The target is a ferredoxin from Ignavibacteria, a member of a family of small iron-sulfur proteins that carry electrons. The binder is an antibody Fv made of VH and VL chains, each numbered sequentially.

Target sequence: MTMIITEDCINCGACAVECPTEAIYGPGESWVENGKSLTPLSNEHFYLVTEICNECSGFKKIKCIKICPMDAIKKI

Starting design: VH: EVQLVESGGGVVQPGRSLRLSCAASEFTFSSYFMHWVRQAPGKGLEWVALIYPLGTRKYYADSVKGRFTISRDNSKNTLYLQMNSLRAEDTAVYYCARLKSRARRGLLYLDVWGQGTTVTVSS VL: EIVMTQSPAFMSATPGDKVNISCKASQDVYYILNWYQQKPGEAAIFIIQEGSTRGPGISPRFSGSGYGTDFTLTINNIESEDAAYYFCLQLMNKLWTFGGGTKVEIK

In silico complex, binder last:
């Protein structure tokens, strides 16, 4: 399963605050893997890094999906 | 009760440095986003910086970027603000604040604030 | 950056009045906007997010309305303990900005 944030995102940032593995980054923000800065996955909205996301292992709900006011976060 | 207590404020000359501390108690400090907010005398509130729970991701207001560094020591339940190259316009009461989220509606807010510590930058 | 403009800068009210405080954003912030109360010499406390729930212990006399760029905080049956500065805060994209504040005085 791949988690994505769609273009319905309004850039409120609440999902980033809820994410237990800190897998969510803001528009245009580089992300870091093993000390290396990597190209943003979106310049237009918050995005989720599947390499960092554990799909909320150890929780009953996927917390980012639950808090998103626009239902912009999907499993595909 | 949840408490945040700032310290380290004082009077310094322009161009000098000062480090603020915020001691946290009665909650799991390492689980929360933390913020600094300041208020110049007789003025409104200005957001300064935030730091993620792990302490590696940090964001700053443009007015302080490059001069201020937010940091945290989760083993000591303490938030810090290192202020370098201080200017007269940095004169303010500095508050630390805890970010709270609720499970729905994208609700984020600063639910606990300290009493503040005063920084005066003057020659 | 998103600029938040509050009006009025100052108002005086009589106990029992209904008071409206305006906040206007330079860009669409949807409903992601907080209101805070700051009494003299104190840190701020959270009141309400527009279209959302009031903070813990906040009187139902406080309500918020608006969407997009125009927002209003309403205080019904204002009381003397409501004398304070009121600030809006937009929270988009982790680059947060406060409005300039509205000072409310009770006669």
């Amino acid at each position: 399963m791949t988690m994505i944030i769609t273009e319905d995102c309004i850039n409120c940032g609440a999902c980033a605050v809820e994410c237990p593995t800190e897998a969510i980054y803001g528009p245009g923000e580089s992300w870091v893997e093993n000390g290396k800065s990597l190209t943003p996955l979106s310049n237009e909205h918050f995005y989720l890094v599947t390499e960092i996301c554990n799909e909320c292992s150890g929780f009953k709900k996927i917390k980012c999906i639950k808090i998103c006011p626009m239902d912009a976060i999907k499993k595909i | 009760e949840v408490q945040l207590v700032e310290s380290g404020g004082g009077v310094v000359q322009p161009g000098r440095s000062l480090r603020l501390s915020c001691a946290a108690s009665e909650f799991t400090f390492s689980s929360y986003f933390m913020h600094w907010v300041r208020q110049a005398p007789g003025k409104g509130l200005e957001w300064v910086a935030l730091i993620y729970p792990l302490g590696t991701r940090k964001y700053y207001a443009d007015s302080v970027k490059g001069r201020f560094t937010i940091s945290r020591d989760n083993s000591k339940n303490t938030l810090y603000l290192q202020m370098n190259s201080l200017r007269a316009e940095d004169t303010a009461v500095y508050y630390c604040a805890r970010l709270k989220s609720r499970a729905r509606r994208g609700l984020l807010y600063l639910d606990v604030w300290g009493q503040g510590t005063t920084v005066t930058v003057s020659s | 950056e998103i600029v938040m403009t509050q009006s009025p800068a100052f108002m005086s009210a009589t106990p029992g009045d209904k008071v409206n405080i305006s906040c206007k954003a330079s860009q669409d912030v949807y409903y992601i906007l907080n209101w805070y109360q700051q009494k003299p010499g104190e840190a701020a406390i959270f009141i309400i997010q527009e279209g959302s729930t009031r903070g813990p212990g906040i009187s139902p006399r406080f309500s918020g309305s608006g969407y997009g760029t125009d927002f209003t905080l309403t205080i019904n049956n204002i009381e003397s303990e409501d004398a304070a500065y009121y600030f809006c805060l937009q929270l988009m994209n982790k680059l947060w900005t406060f409005g300039g504040g509205t000072k409310v005085e009770i006669k």

The site combines helical residues (A14, A16, V17, E18, K66, I67) with loop residues (I10 to G13, E22, I24, Y25, E29, F46, P69). Every structure and outcome here comes from computation, and none from measurement. Binder residues carry a VH or VL label, while unlabelled residues belong to the target. Each trial changes the current lead, initially the starting design, and is compared with it.

Problem: VH L99, in CDR-H3, packs against V17. What does VH L99F do?

Solution: The variant is predicted to bind more weakly and is set aside. The antibody adopts a different pose, with the phenylalanine against I10. The ring may be too bulky for the space beside V17.

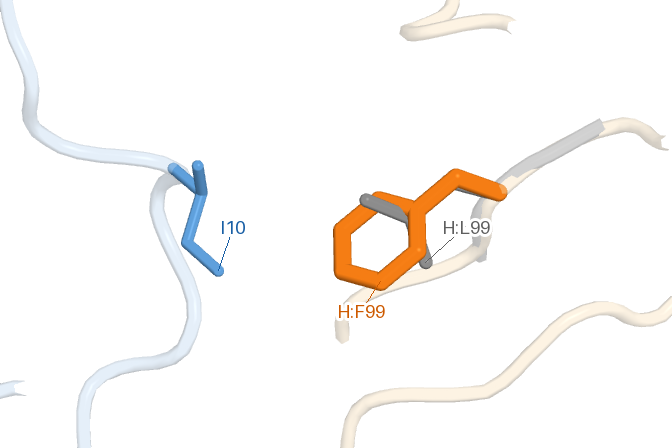
VH L99F near I10, with the old binder overlaid on the new pose, the old side chain gray, the new one orange and target residues blue. Dashes in these pictures mark polar contacts in a single prediction; the description keeps to bonds found in a majority of the models.

Problem: VL Y30, in CDR-L1, rests on I10. How does VL Y30T fare?

Solution: This mutation is predicted to destabilize the complex, so tyrosine stays. The pose changes and threonine meets I67 instead. A small side chain probably cannot cover the hydrophobic I10 as the ring does.

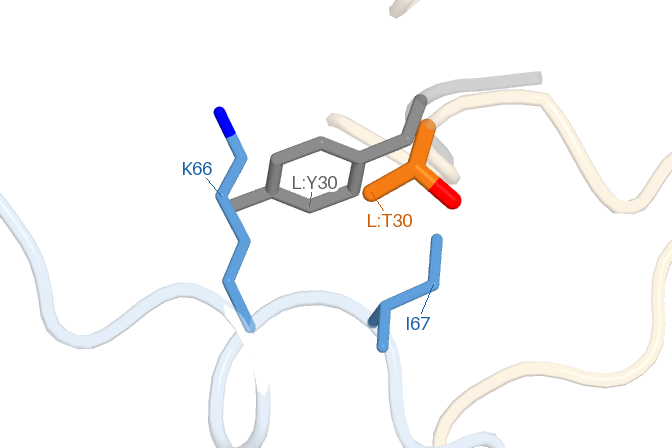
VL Y30T with K66 and I67, the old binder overlaid on the new pose.

Problem: VL K94, in CDR-L3, forms a salt bridge with E29 and packs on F46. What follows from VL K94E?

Solution: The variant is predicted to bind more tightly and becomes the current lead. Glutamate keeps the F46 contact but puts a negative charge close to E29. That would normally be unfavorable, and the contacts do not explain the gain.

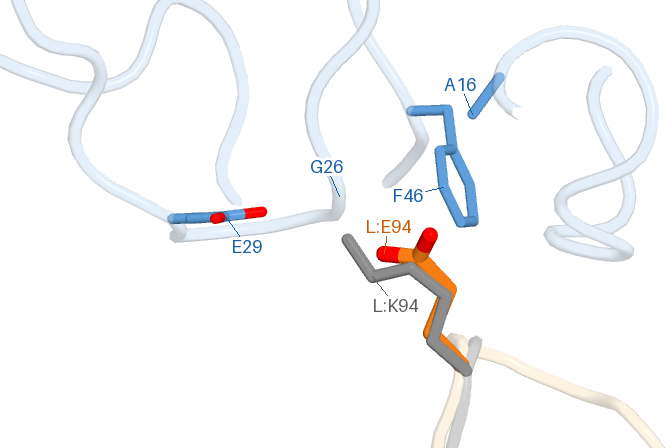
VL K94E with A16, G26, E29 and F46.

Problem: VH L54, in CDR-H2, lies against E22 and hydrogen-bonds to it through the backbone. What is the effect of VH L54D?

Solution: Predicted binding is far weaker, and the mutation is dropped. The variant cannot be placed reliably on the target, so its contacts are unknown. Repulsion between aspartate and E22 is a plausible cause.

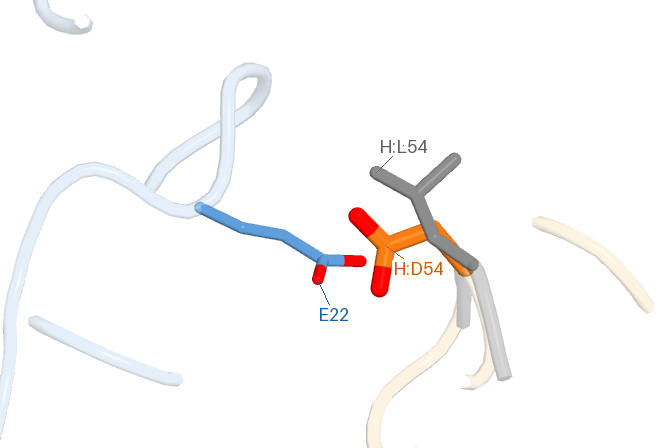
VH L54D beside E22, with the variant overlaid on the earlier design's pose.

Problem: Starting again from the leucine that touches E22, what does VH L54K do?

Solution: Predicted binding is about the same, and leucine stays. Lysine preserves the packing and the backbone hydrogen bond, while VL M92 picks up a contact with C12. No salt bridge to E22 appears, which may be why the positive charge adds nothing.

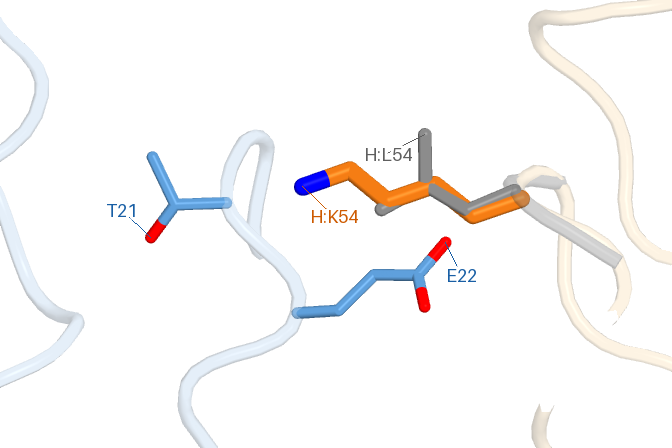
VH L54K with T21 and E22.

Problem: VL Y31, in CDR-L1, packs against P69. What happens with VL Y31F?

Solution: The mutation is predicted to stabilize the complex and joins VL K94E in the current lead. Phenylalanine keeps P69 and also reaches I10. Losing the hydroxyl probably helps the ring settle against these nonpolar residues.

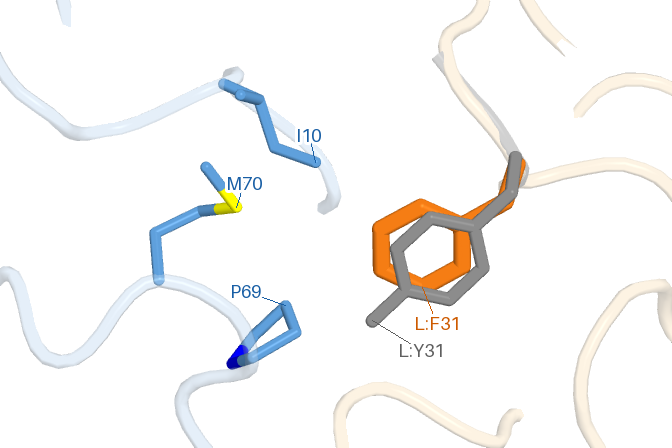
VL Y31F with I10, P69 and M70.

Problem: In the current lead, VL M92 of CDR-L3 lies against N11. How does VL M92T compare?

Solution: It is predicted to bind more weakly, so methionine is retained. Threonine only grazes I10 and N11. VL N93 gains packing and a hydrogen bond with N11, but VH A103 loses K66. The short, branched side chain seems to lack the reach needed here.

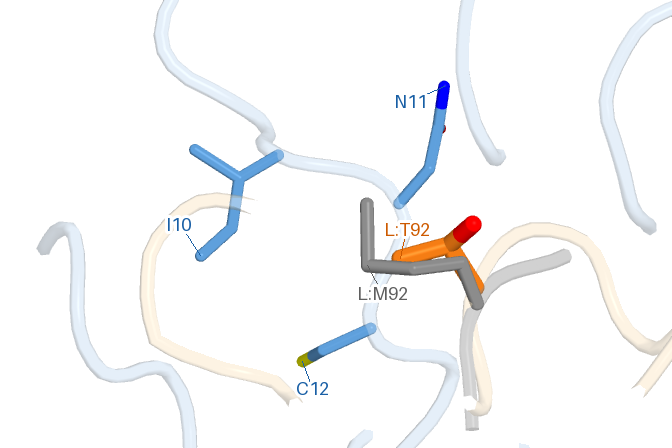
VL M92T with I10, N11 and C12.

Problem: VH F33, in CDR-H1, sits on V17. What comes of VH F33W?

Solution: Weaker binding is predicted, and the current lead stands. Tryptophan touches both A16 and V17, yet VH A103 loses its contact with K66. The larger ring may nudge the antibody enough to loosen another part of the interface.

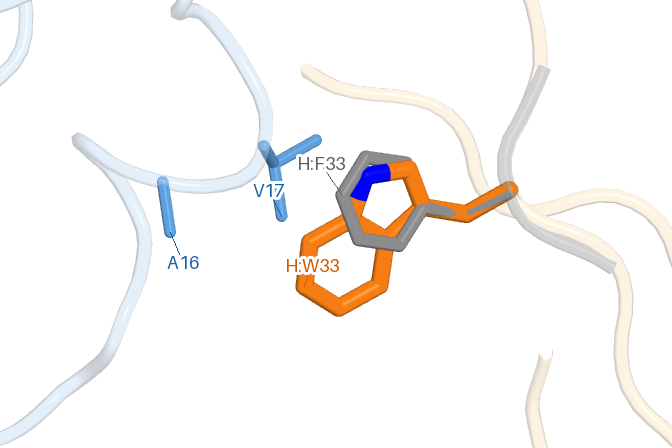
VH F33W with A16 and V17.

Problem: VL I32, in CDR-L1, packs on I10 and C12. What does VL I32Y change?

Solution: The swap is predicted to destabilize the complex and is not kept. Tyrosine touches C12, A14 and P69 but leaves I10, as does VL F31. VL M92 shifts from N11 to C12, and the backbone hydrogen bond between VH G106 and I67 disappears. New packing of VH A103 on I67 and a backbone bond from VL N93 to C12 apparently do not compensate. The ring likely crowds a space that suits isoleucine.

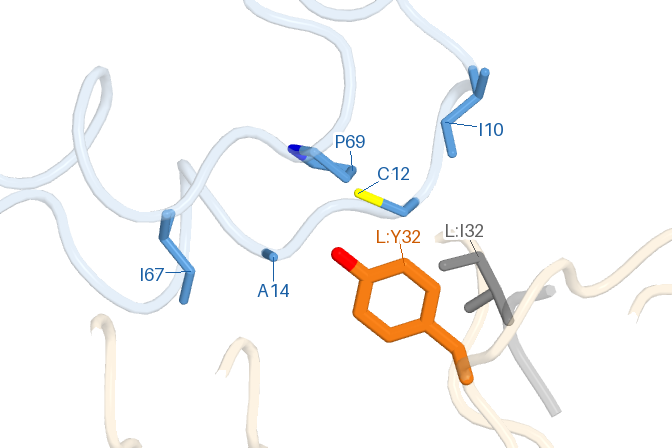
VL I32Y with I10, C12, A14, I67 and P69.

Problem: VH R57, in CDR-H2, hydrogen-bonds to the backbone of E22 and I24, packs on Y25 and forms a salt bridge with E29. How does VH R57M fare?

Solution: The variant is predicted to bind far more weakly, and arginine stays. Methionine packs on Y25 and E29 but makes none of the polar links, and VH Y59 loses its hydrogen bond to E29. VH A103 leaves K66, and VL E94 is no longer close to E29. VH F33 and VH Y52 gain A16, and VH Y52 bonds to the I24 backbone, but these seem poor substitutes for arginine's network.

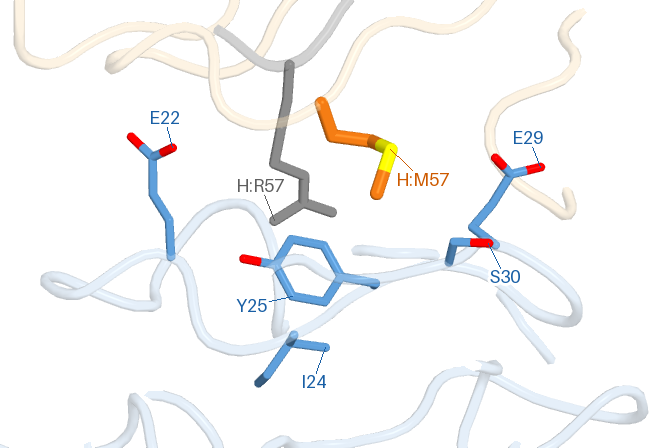
VH R57M with E22, I24, Y25, E29 and S30.

Problem: VH L54 still contacts E22, and the current lead now carries VL Y31F. What does VH L54K do in this setting?

Solution: The predicted stability of the complex is essentially unchanged, so leucine remains. Lysine again keeps the packing and the backbone bond to E22, neither of which appears to need leucine specifically.

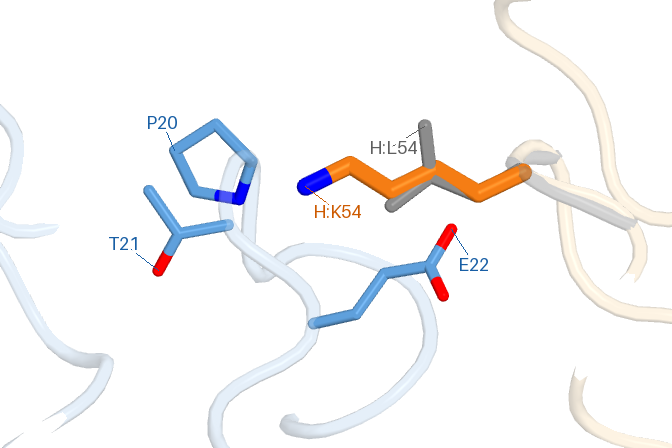
VH L54K with P20, T21 and E22.

Problem: VL N93, in CDR-L3, makes a backbone-to-backbone hydrogen bond with N11. What follows from VL N93G?

Solution: Tighter binding is predicted, and the mutation enters the current lead. Glycine bonds to the backbones of both N11 and C12, while VL M92 moves from N11 to C12. With no side chain and more backbone freedom, it probably lets the two loops pair more closely.

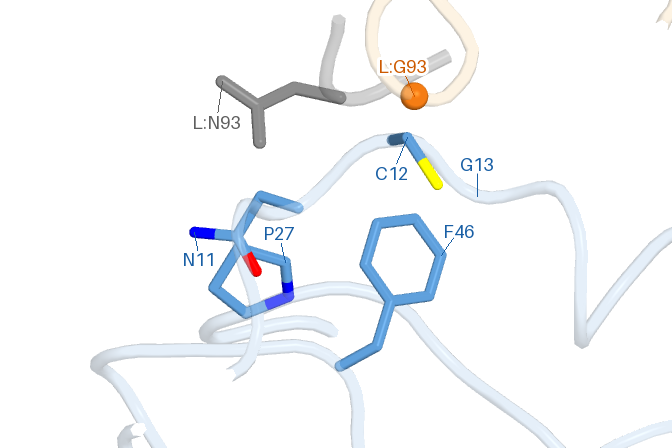
VL N93G with N11, C12, G13, P27 and F46.

Problem: VH R57 engages E22, I24, Y25 and E29. What is the effect of VH R57K?

Solution: Lysine is predicted to destabilize the complex, though less than methionine did, and is not adopted. It keeps the Y25 packing and the E29 salt bridge but loses the bonds to the E22 and I24 backbone. Charge seems to do only part of the job, since arginine's broad guanidinium group can donate hydrogen bonds in several directions.

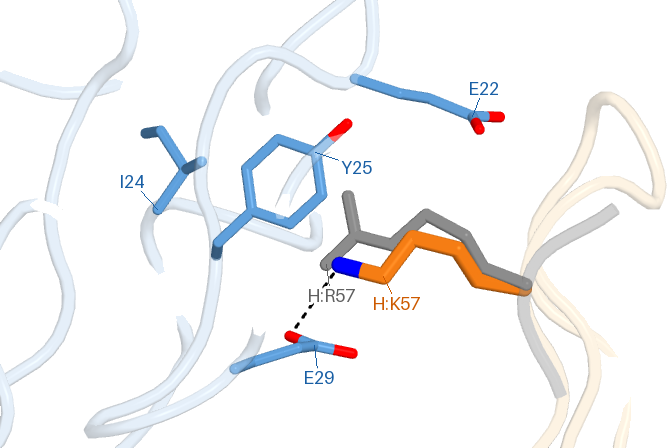
VH R57K with E22, I24, Y25 and E29.

Problem: Given the same arginine, with its polar links and its contact with Y25, what does VH R57W do?

Solution: This variant is predicted to bind far more weakly and is discarded. Tryptophan keeps only the Y25 packing. Elsewhere, VH F33 gains A16 and VH R105 bonds to the C68 backbone. As with methionine, the loss of both charge and backbone bonds is the likely cause.

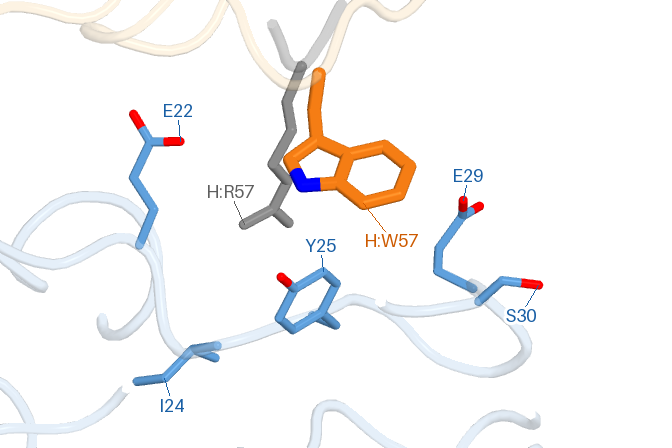
VH R57W with E22, I24, Y25, E29 and S30.

Problem: VH R105, in CDR-H3, only brushes I67 and P69. How does VH R105S compare?

Solution: Predicted binding hardly moves, and the current lead is kept. Serine makes the same glancing contacts, suggesting that this side chain contributes little.

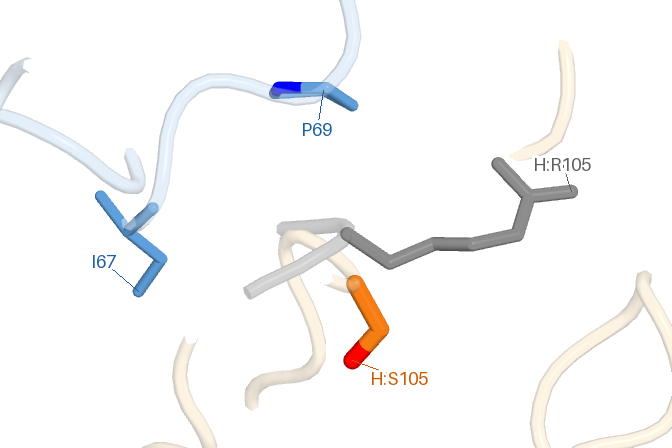
VH R105S with I67 and P69.

Problem: VH L54 packs on E22 and bonds to it through the backbone. What happens with VH L54R?

Solution: The complex is predicted to be about as stable as before, so leucine stays. Arginine keeps both E22 contacts, packs on T21 and hydrogen-bonds to the backbone of P20 and T21. The cost of ordering a long, hydrated side chain may cancel these additions.

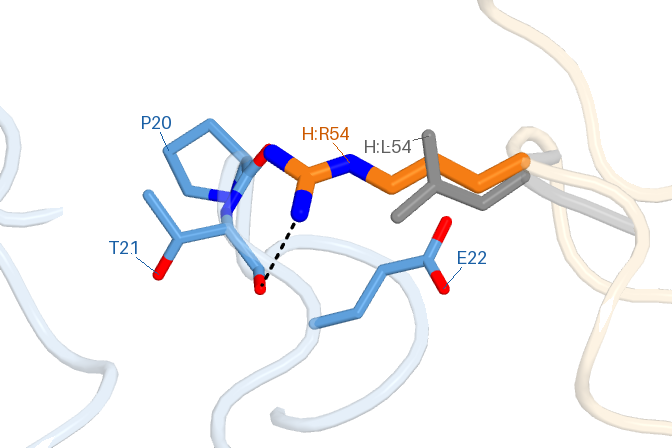
VH L54R with P20, T21 and E22.

The best design overall carries VL Y31F + VL N93G + VL K94E. It is predicted to bind far more tightly than the starting design, and its interface is modelled with confidence.

Final design: VH: EVQLVESGGGVVQPGRSLRLSCAASEFTFSSYFMHWVRQAPGKGLEWVALIYPLGTRKYYADSVKGRFTISRDNSKNTLYLQMNSLRAEDTAVYYCARLKSRARRGLLYLDVWGQGTTVTVSS VL: EIVMTQSPAFMSATPGDKVNISCKASQDVYFILNWYQQKPGEAAIFIIQEGSTRGPGISPRFSGSGYGTDFTLTINNIESEDAAYYFCLQLMGELWTFGGGTKVEIK

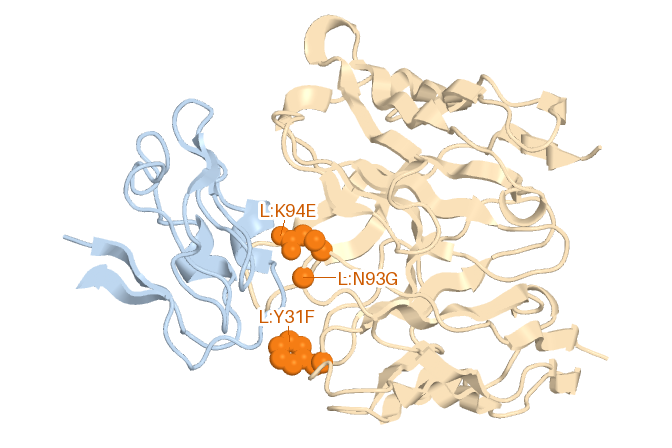
The final complex, with the target pale blue, the binder pale orange and the side chains that differ from the start as orange spheres.

On the target's acidic loop, the predictions favor arginine at VH 57, which links E22, I24, Y25 and E29 while VH Y59 also bonds to E29. Lysine is only a partial substitute, and hydrophobic replacements are best avoided. VH 54 accepts leucine, lysine or arginine, but not aspartate. Glutamate is preferred to lysine at VL 94, for reasons the contacts leave open.

Around I10, C12 and P69, the predictions favor an aromatic ring at VL 30, phenylalanine at VL 31, compact isoleucine at VL 32 and long methionine at VL 92. Glycine at VL 93 suits backbone pairing with N11 and C12. Against V17, VH F33 and VH L99 are preferred to the larger residues tried. Across the site, the modelled preference is for well-fitted nonpolar side chains and intact backbone hydrogen bonds, with no bulk that adds local contacts while disturbing others.